The starting design was an 82-residue minibinder, modelled with its first and fourth helices lying against a largely helical face of the GAF domain of the sensor protein LytS from Streptococcus agalactiae serotype III.

Target sequence: LTPQSARSVCEIIKRHTNFDAVGLTDRSNVLAHIGVGHDHHIAGQPVKTDLSKSVIFDGEPRIAQDKAAISCPDHNCQLNSAIVVPLKINDKTVGALKMYFAGDKTMSEVEENLVLGLAQIFSGQ

Starting binder: SAEEERRLAQEMINMFLKMSRKYAKDSPEVAKIFLETAEKAKKEGLTAAQVKAEVVKRFKAFGKKDKRLARLHIEFLELRFP

In silico complex, binder last:
């Protein structure tokens, strides 16, 4: 799980989906973020949202359907819904894969299952 | 090594069976690709390279129906199993 592989994962997802942003973290830091919010979700900086911290802590996926649930500290953040899933290697959470919509689009079970499936392929264990 | 190749093939089979169950409701055609690849791999004793080739082939064919979803999975599989 490196910055280079994180960027590749995020680029593939952003290229082939309608998500407005895609991000990937290790346990502590943002590794990549592509799309809306790239000005305050910056590779190398700490994970800043309680949403992502919670997924990293307990290894359970989460959906946020509004800005408050995303918990981004940037007041001007345009992201309005998110799915955050753990990336696991040998049953240990090593990071998180995150997808977002701006605007009024919402996350559904379809988006959740897609993202969980992609996480399974990427981490494989 | 031949042992490592066999182990990776079994890991891919197990992953694809899990993916099939996960996608069965929302993406039945994607689920079918993973299930049938896993079943062929078990029946024919495919190597890891052959399992990858089979699943990519099936996603390429599926691309006639949904190019973006097919490319998403092909590129992810190529990244994971180079």
């Amino acid at each position: 799980l490196t910055p280079q592989s994180a960027r590749s994962v995020c680029e593939i997802i952003k290229r082939h989906t309608n998500f407005d942003a895609v991000g990937l973290t290790d346990r502590s830091n943002v590794l990549a973020h592509i799309g809306v919010g790239h000005d305050h979700h910056i590779a190398g900086q700490p994970v800043k949202t309680d949403l992502s911290k919670s997924v990293i802590f307990d290894g359970e996926p989460r959906i946020a359907q509004d800005k408050a649930a995303i918990s981004c500290p940037d007041h001007n953040c345009q992201l309005n819904s998110a799915i955050v899933v753990p990336l696991k290697i040998n049953d240990k959470t090593v990071g998180a894969l995150k997808m977002y919509f701006a605007g009024d689009k919402t996350m559904s079970e379809v988006e959740e299952n897609l993202v969980l499936g992609l996480a399974q392929i990427f981490s494989g264990q | 090594s031949a042992e490592e190749e066999r182990r990776l093939a079994q890991e891919m089979i197990n992953m694809f069976l899990k993916m099939s169950r996960k996608y069965a409701k929302d993406s039945p055609e994607v689920a079918k690709i993973f299930l049938e690849t896993a079943e062929k791999a078990k029946k024919e004793g495919l190597t890891a390279a052959q399992v990858k080739a089979e699943v990519v082939k099936r996603f390429k064919a599926f691309g006639k129906k949904d190019k973006r979803l097919a490319r998403l999975h092909i590129e992810f599989l190529e990244l994971r199993f180079p």

Binder helix 1 ran along the target from E109 to I121. Helix 4 set L72, F76 and L79 against a hydrophobic patch that included target V9, I12, I13 and L118, while binder R68, R71 and E75 met a polar edge from target R15 to N18. All structures and outcomes here are computed predictions, untested at the bench.

## Variant 1: M15N

Binder M15, in helix 1, rested against target I121. With M15N installed, the design was predicted to be an equivalent binder. Asparagine hydrogen-bonded to the backbone of target Q120 and G124, perhaps compensating for the lost hydrophobic contact. M15 stayed.

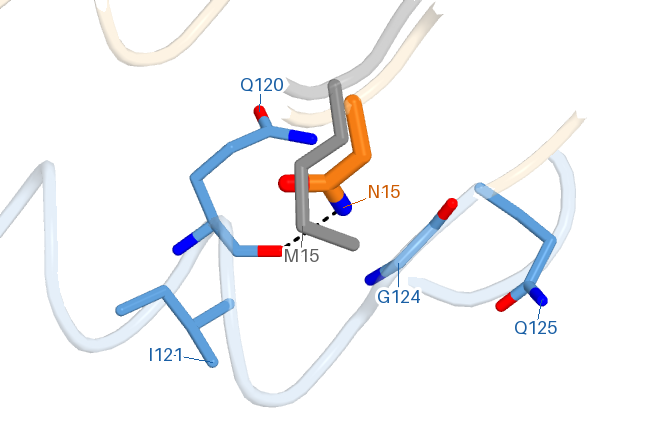
M15N beside target Q120, I121, G124 and Q125, with the old side chain gray, the new one orange and target residues blue. The close-ups each come from a single predicted structure, whose polar contacts are dashed; the description keeps to bonds found in a majority of the models.

## Variant 2: R71H

In helix 4, binder R71 lay against target H16. The computed reading of R71H was a probable loss in affinity, and it was dropped. Histidine still touched H16, so that contact does not explain the result, although helix 1 lost contacts with target V110, L116 and I121.

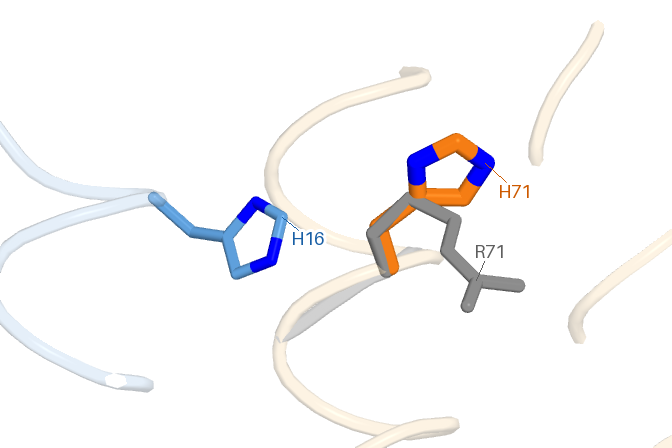
R71H beside target H16.

## Variant 3: R68K and R71Q

Binder R68, also in helix 4, hydrogen-bonded to target N18 and the T17 backbone, while R71 touched target H16. Set against the start, the R68K and R71Q variant was modelled as an equivalent binder and was not kept. Both new side chains met H16. The hydrogen bonds disappeared, suggesting that they were dispensable.

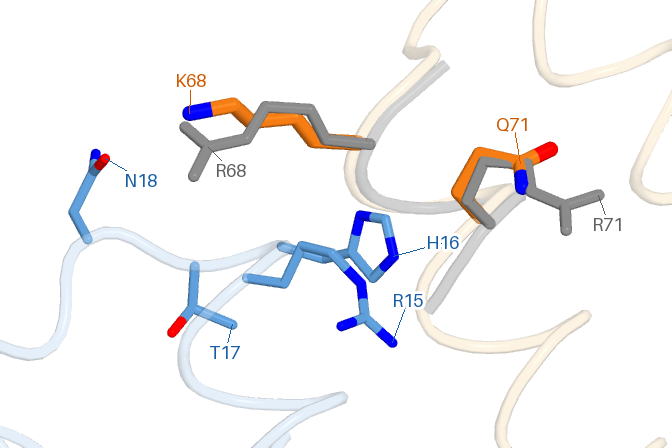
R68K and R71Q near target R15, H16, T17 and N18.

## Variant 4: K22I and K42E

Binder K22 touched target L116 from helix 1, whereas K42, in helix 2, had no steady target contact. Taken together, K22I and K42E appeared to favor binding in the model, and both were carried forward. I22 reached target N113, L116, G117 and Q120, and binder L77 gained contact with target I121. A branched hydrophobic side chain may fit well over the space glycine leaves on a helix. E42 made no steady contact, so K22I is the likelier cause, though neither was tested alone.

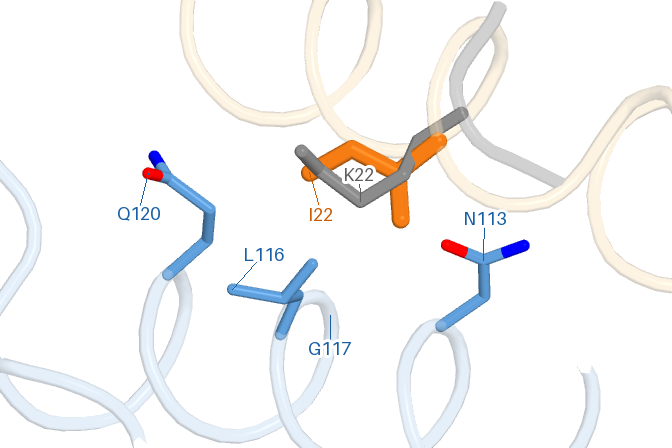
K22I against target N113, L116, G117 and Q120.

## Variant 5: M15N

Binder M15 now touched target Q120 and I121. Here M15N kept predicted binding steady and was not adopted. Asparagine hydrogen-bonded to target Q120 and touched Q125, again apparently an even exchange of hydrophobic for polar contacts.

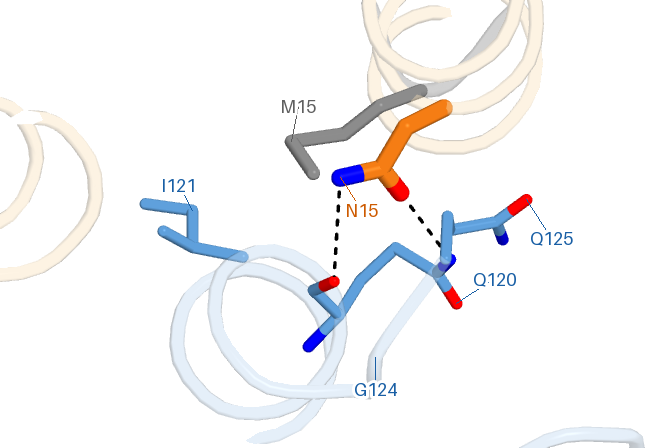
M15N near target Q120, I121, G124 and Q125.

## Variant 6: M19Y and L79V

Binder M19, in helix 1, covered target G117, Q120 and I121; binder L79 covered target S8, V9 and I12. One would expect the M19Y and L79V variant to bind about as tightly as the best design so far, which stayed in place. Tyrosine retained Q120 and I121, while the shorter valine only grazed V9 and I12. Both sites may be tolerant, or their effects may have cancelled.

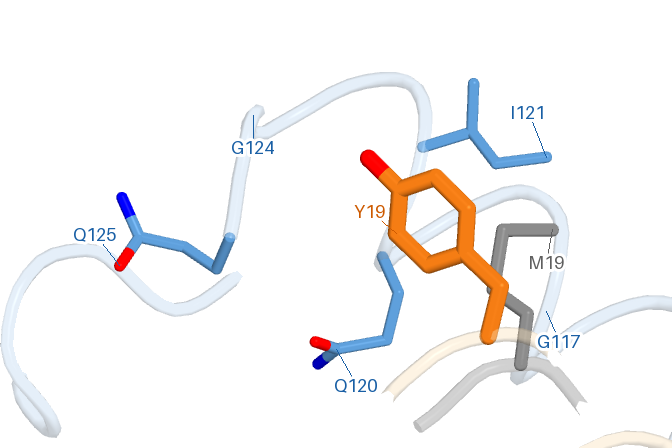
M19Y beside target G117, Q120, I121, G124 and Q125.

## Variant 7: I22L and F76Y

Binder I22 met target N113, L116, G117 and Q120, and F76 sat among target V9, I12, I13, L118 and I121. With I22L and F76Y installed, the binder was predicted to be inferior, and neither was kept. Leucine held only L116. Tyrosine hydrogen-bonded to the L118 backbone but brought a hydroxyl into hydrophobic surroundings. Either change could account for the loss.

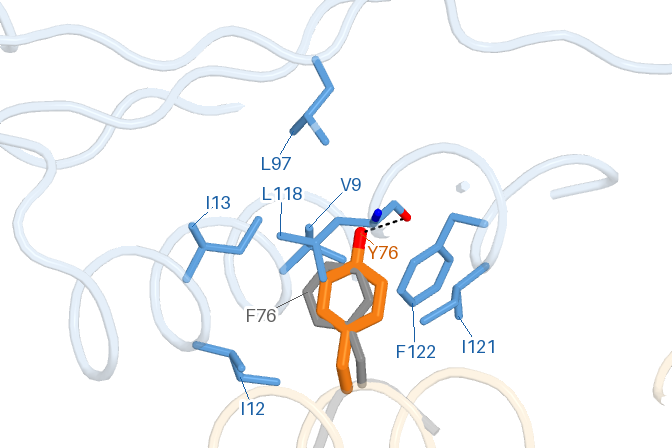
F76Y among target V9, I12, I13, L118, I121 and F122.

## Variant 8: E75Q

Binder E75 touched target I12, formed a salt bridge with R15 and hydrogen-bonded to H16. Taken on its own, E75Q appeared to favor predicted binding slightly, and it was carried forward. Glutamine hydrogen-bonded to both R15 and H16. Binder H73 also reached target L118, and F76 and L79 reached target F122, so the small gain may reflect closer seating of helix 4.

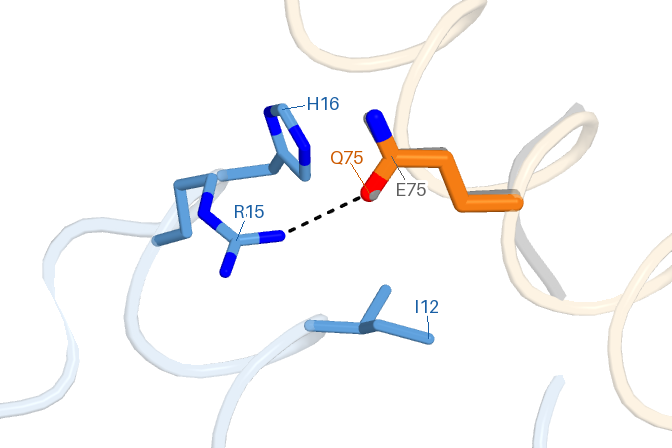
E75Q beside target I12, R15 and H16.

## Variant 9: R68E and L72Y

Binder R68 bonded to target T17 and N18, and L72 nestled among target I12, I13, H16 and L118. Here R68E and L72Y lowered predicted binding sharply and were rejected. The binder could not be placed reliably, leaving no new contacts to read. Tyrosine may have been too bulky for the leucine's site, but the charge reversal could also have contributed.

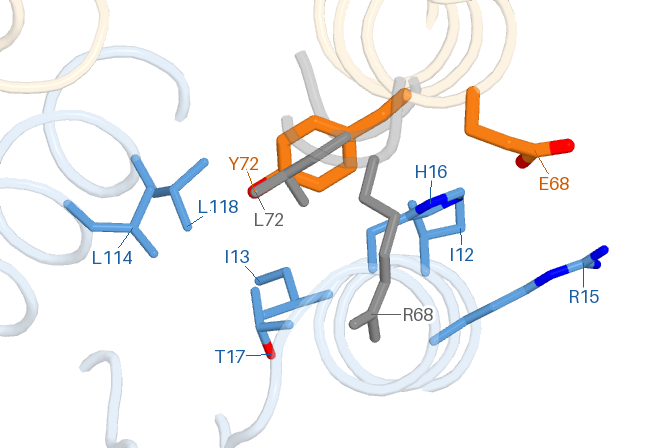
L72Y and R68E with target I12, I13, R15, H16, T17, L114 and L118.

## Variant 10: D26E and R68S

At the end of helix 1, binder D26 touched target V110 and hydrogen-bonded to N113, close to the like-charged E109. Binder R68 held target T17 and N18. The prediction for D26E with R68S was probably no real difference, so neither was kept. Glutamate left a negative charge near E109, presumably preserving any repulsion. Serine touched only target H16, again suggesting that arginine's hydrogen bonds were optional.

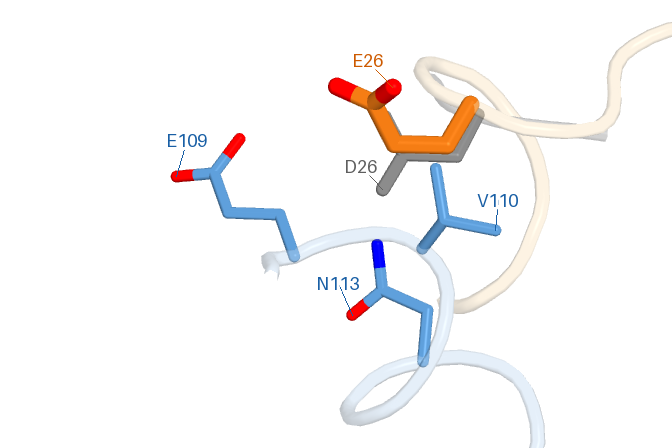
D26E near target E109, V110 and N113.

## Variant 11: R71Q and Q75E

Binder R71 touched target H16, and Q75 hydrogen-bonded to target R15 and H16. Set against the best design so far, the R71Q and Q75E variant was computed to be equivalent and was not adopted. Q71 kept the H16 contact, and E75 restored the salt bridge to R15, which apparently offered little advantage over a neutral hydrogen bond.

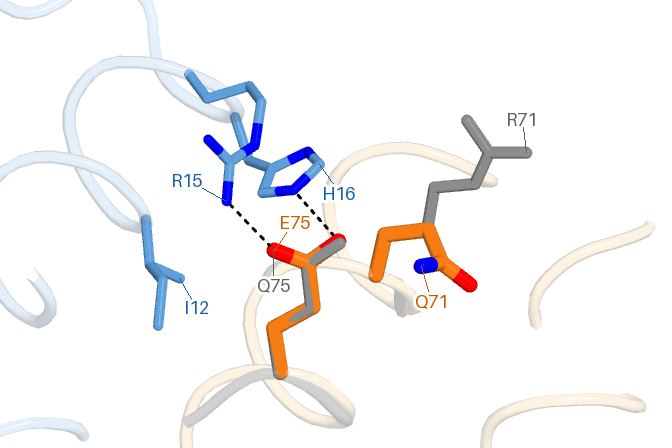
Q75E and R71Q beside target I12, R15 and H16.

## Variant 12: Q75E and L79K

Binder Q75 bonded to target R15 and H16, while L79 lay against target S8, V9 and F122. Together, Q75E and L79K appeared to disfavor binding in the model and were dropped. The salt bridge returned, and lysine hydrogen-bonded to S8 while still touching V9 and F122. Placing a charge beside these hydrophobic residues may have been costly, though Q75E also undid a slight gain.

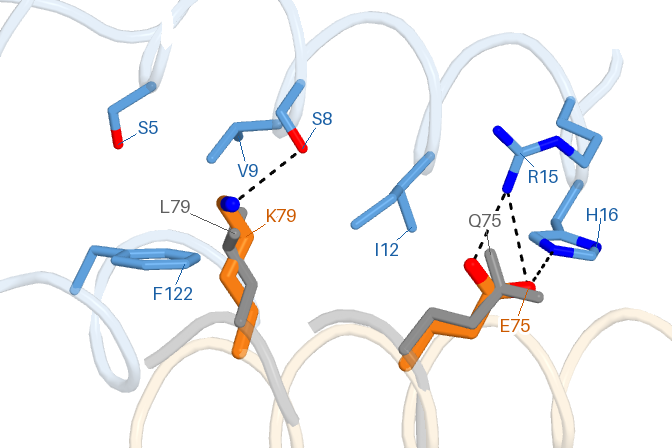
L79K and Q75E near target S8, V9, I12, R15, H16 and F122.

## Variant 13: R71S and Q75W

Binder R71 and Q75 both contacted target H16, with Q75 also reaching target I12 and R15. Here R71S and Q75W lowered predicted binding, and neither was retained. Serine still met H16, but tryptophan lay against target V9 and I12 without the hydrogen bonds to R15 and H16. Binder I22 also lost target L116 and Q120, hinting that the large ring disturbed the wider fit.

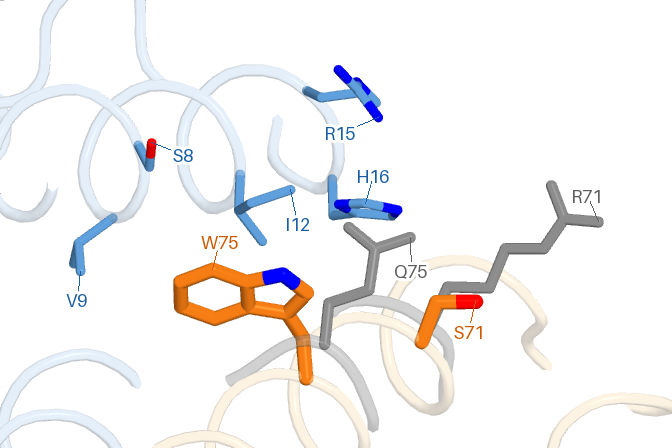
Q75W and R71S with target S8, V9, I12, R15 and H16.

## Variant 14: L77I

Binder L77, in helix 4, touched target I121. One would expect the L77I variant to bind more weakly than the best design so far, so leucine stayed. Isoleucine made no steady target contact, and binder M15 and I22 both lost target Q120. Branching nearer the backbone may have changed how the helices sat together.

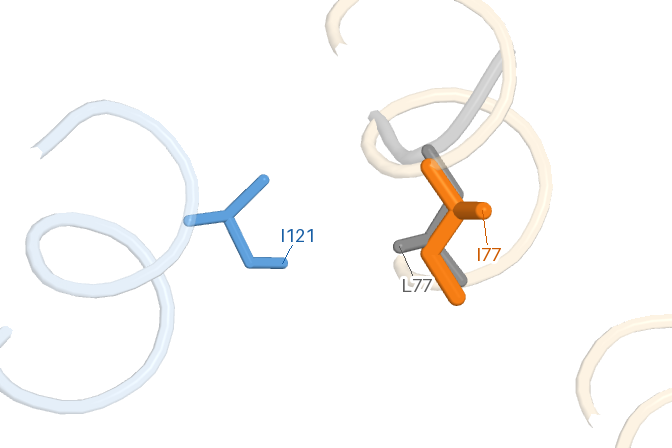
L77I near target I121.

## Variant 15: I22Y and R68T

Binder I22 spanned target N113, L116, G117 and Q120, and R68 bonded to target T17 and N18. With I22Y and R68T installed, the design was predicted to be an inferior binder and was set aside. Tyrosine lost N113, and threonine touched only target H16. Since variants with lysine or serine at binder position 68 had held level, the bulky ring at 22 is the likelier cause.

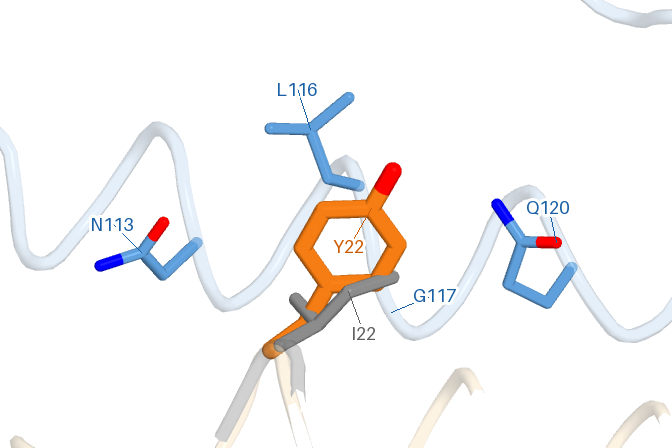
I22Y against target N113, L116, G117 and Q120.

## Variant 16: D26T and S27E

Binder D26 sat by target E109, V110 and N113; S27, in the following loop, had no steady target contact. The computed reading of D26T with S27E was a probable gain in affinity, and both were carried forward. Threonine touched E109 and V110 and kept the hydrogen bond to N113, while E27 just brushed V110. Relief of repulsion from target E109 is a plausible reason, although the substitutions were not separated.

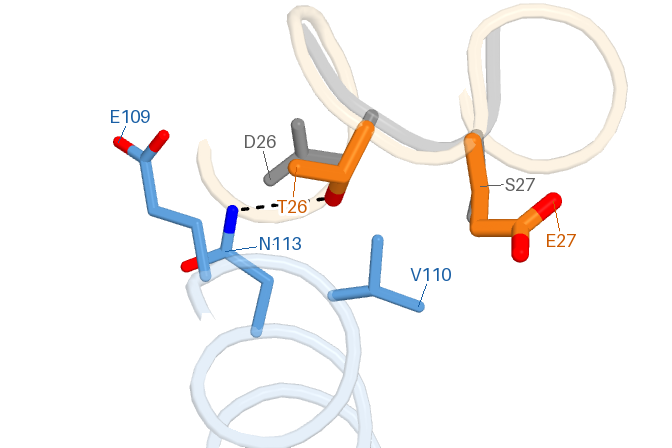
D26T and S27E beside target E109, V110 and N113.

## Variant 17: Q75E and L77I

Binder Q75 now met target I12 and H16, and L77 touched target I121. Set against the best design so far, the Q75E and L77I variant was modelled as equivalent and was not kept. Isoleucine again lost I121, while glutamate regained the salt bridge to target R15. That bridge, or the changed background, may have offset the cost seen with L77I alone.

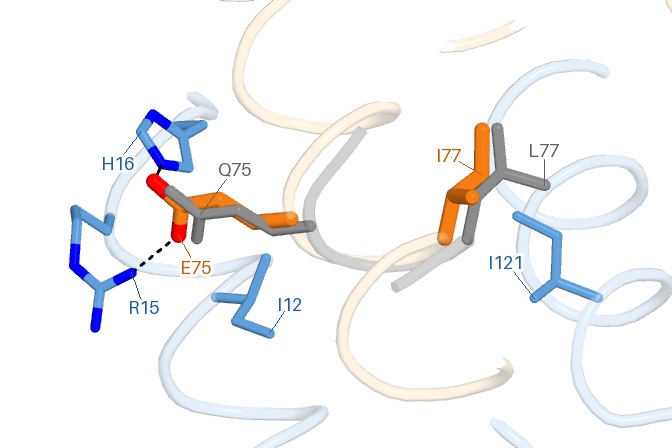
Q75E and L77I with target I12, R15, H16 and I121.

## Variant 18: E27R

Binder E27 made only glancing contact with target V110. Taken on its own, E27R appeared neutral for predicted binding, so glutamate stayed. Arginine hydrogen-bonded to the V110 backbone and touched target L114, while helix 4 lost some hydrophobic contacts. This loop position seemed to have no strong preference between the charges.

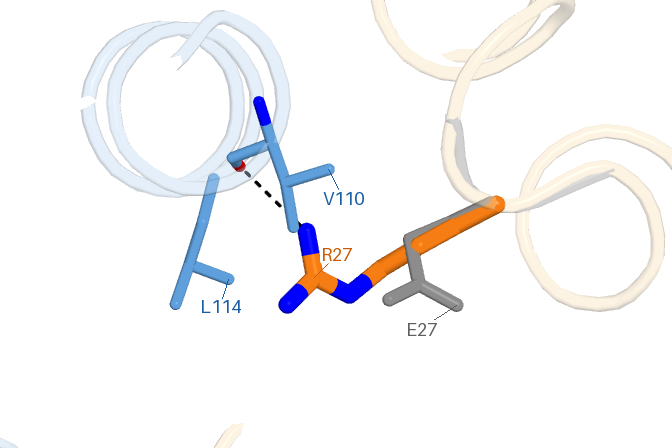
E27R near target V110 and L114.

## Variant 19: Q75E and F76L

Binder Q75 contacted target I12 and H16, and F76 sat among target V9, I12, I13, L118, I121 and F122. One would expect the Q75E and F76L variant to bind slightly more tightly than the best design so far, and both substitutions were kept. Leucine retained all of phenylalanine's partners, and glutamate restored the salt bridge to target R15. Leucine may fit more comfortably, but the contacts do not settle which substitution helped.

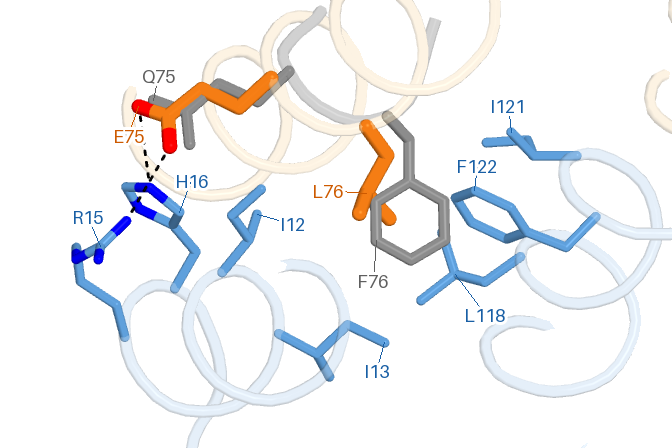
F76L and Q75E among target I12, I13, R15, H16, L118, I121 and F122.

## The design and its target

The best design overall was that of variant 19: SAEEERRLAQEMINMFLKMSRIYAKTEPEVAKIFLETAEKAEKEGLTAAQVKAEVVKRFKAFGKKDKRLARLHIELLELRFP

It carried K22I, D26T, S27E, K42E and F76L, with position 75 back at glutamate, and was predicted to bind far better than the start, with a confidently modelled interface.

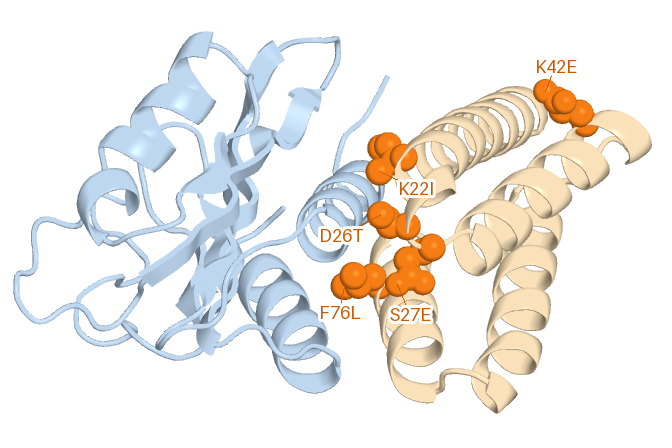
The final complex, with the target pale blue, the binder pale orange and side chains that differ from the start as orange spheres.

The predictions favor a hydrophobic center on binder helix 4, with leucines at 72 and 76 covering the patch around target I12, I13 and L118, supported by binder L77 and L79. On helix 1 they favor isoleucine at 22, over target L116 and G117, and a small, neutral hydrogen-bonding residue such as threonine at 26, beside target E109. Binder position 75 suits glutamate or glutamine, facing target R15 and H16, while binder positions 15, 27 and 68 appear more forgiving.

The predictions argue against histidine at binder position 71 and, depending on background, isoleucine at 77. They also caution against leucine or tyrosine at 22, glutamate at 68, tyrosine at 72 or 76, tryptophan at 75 and lysine at 79, though each of these was seen only alongside another substitution. Overall, they favor closely fitting aliphatic side chains on this target's hydrophobic face, with polar groups kept to its edges.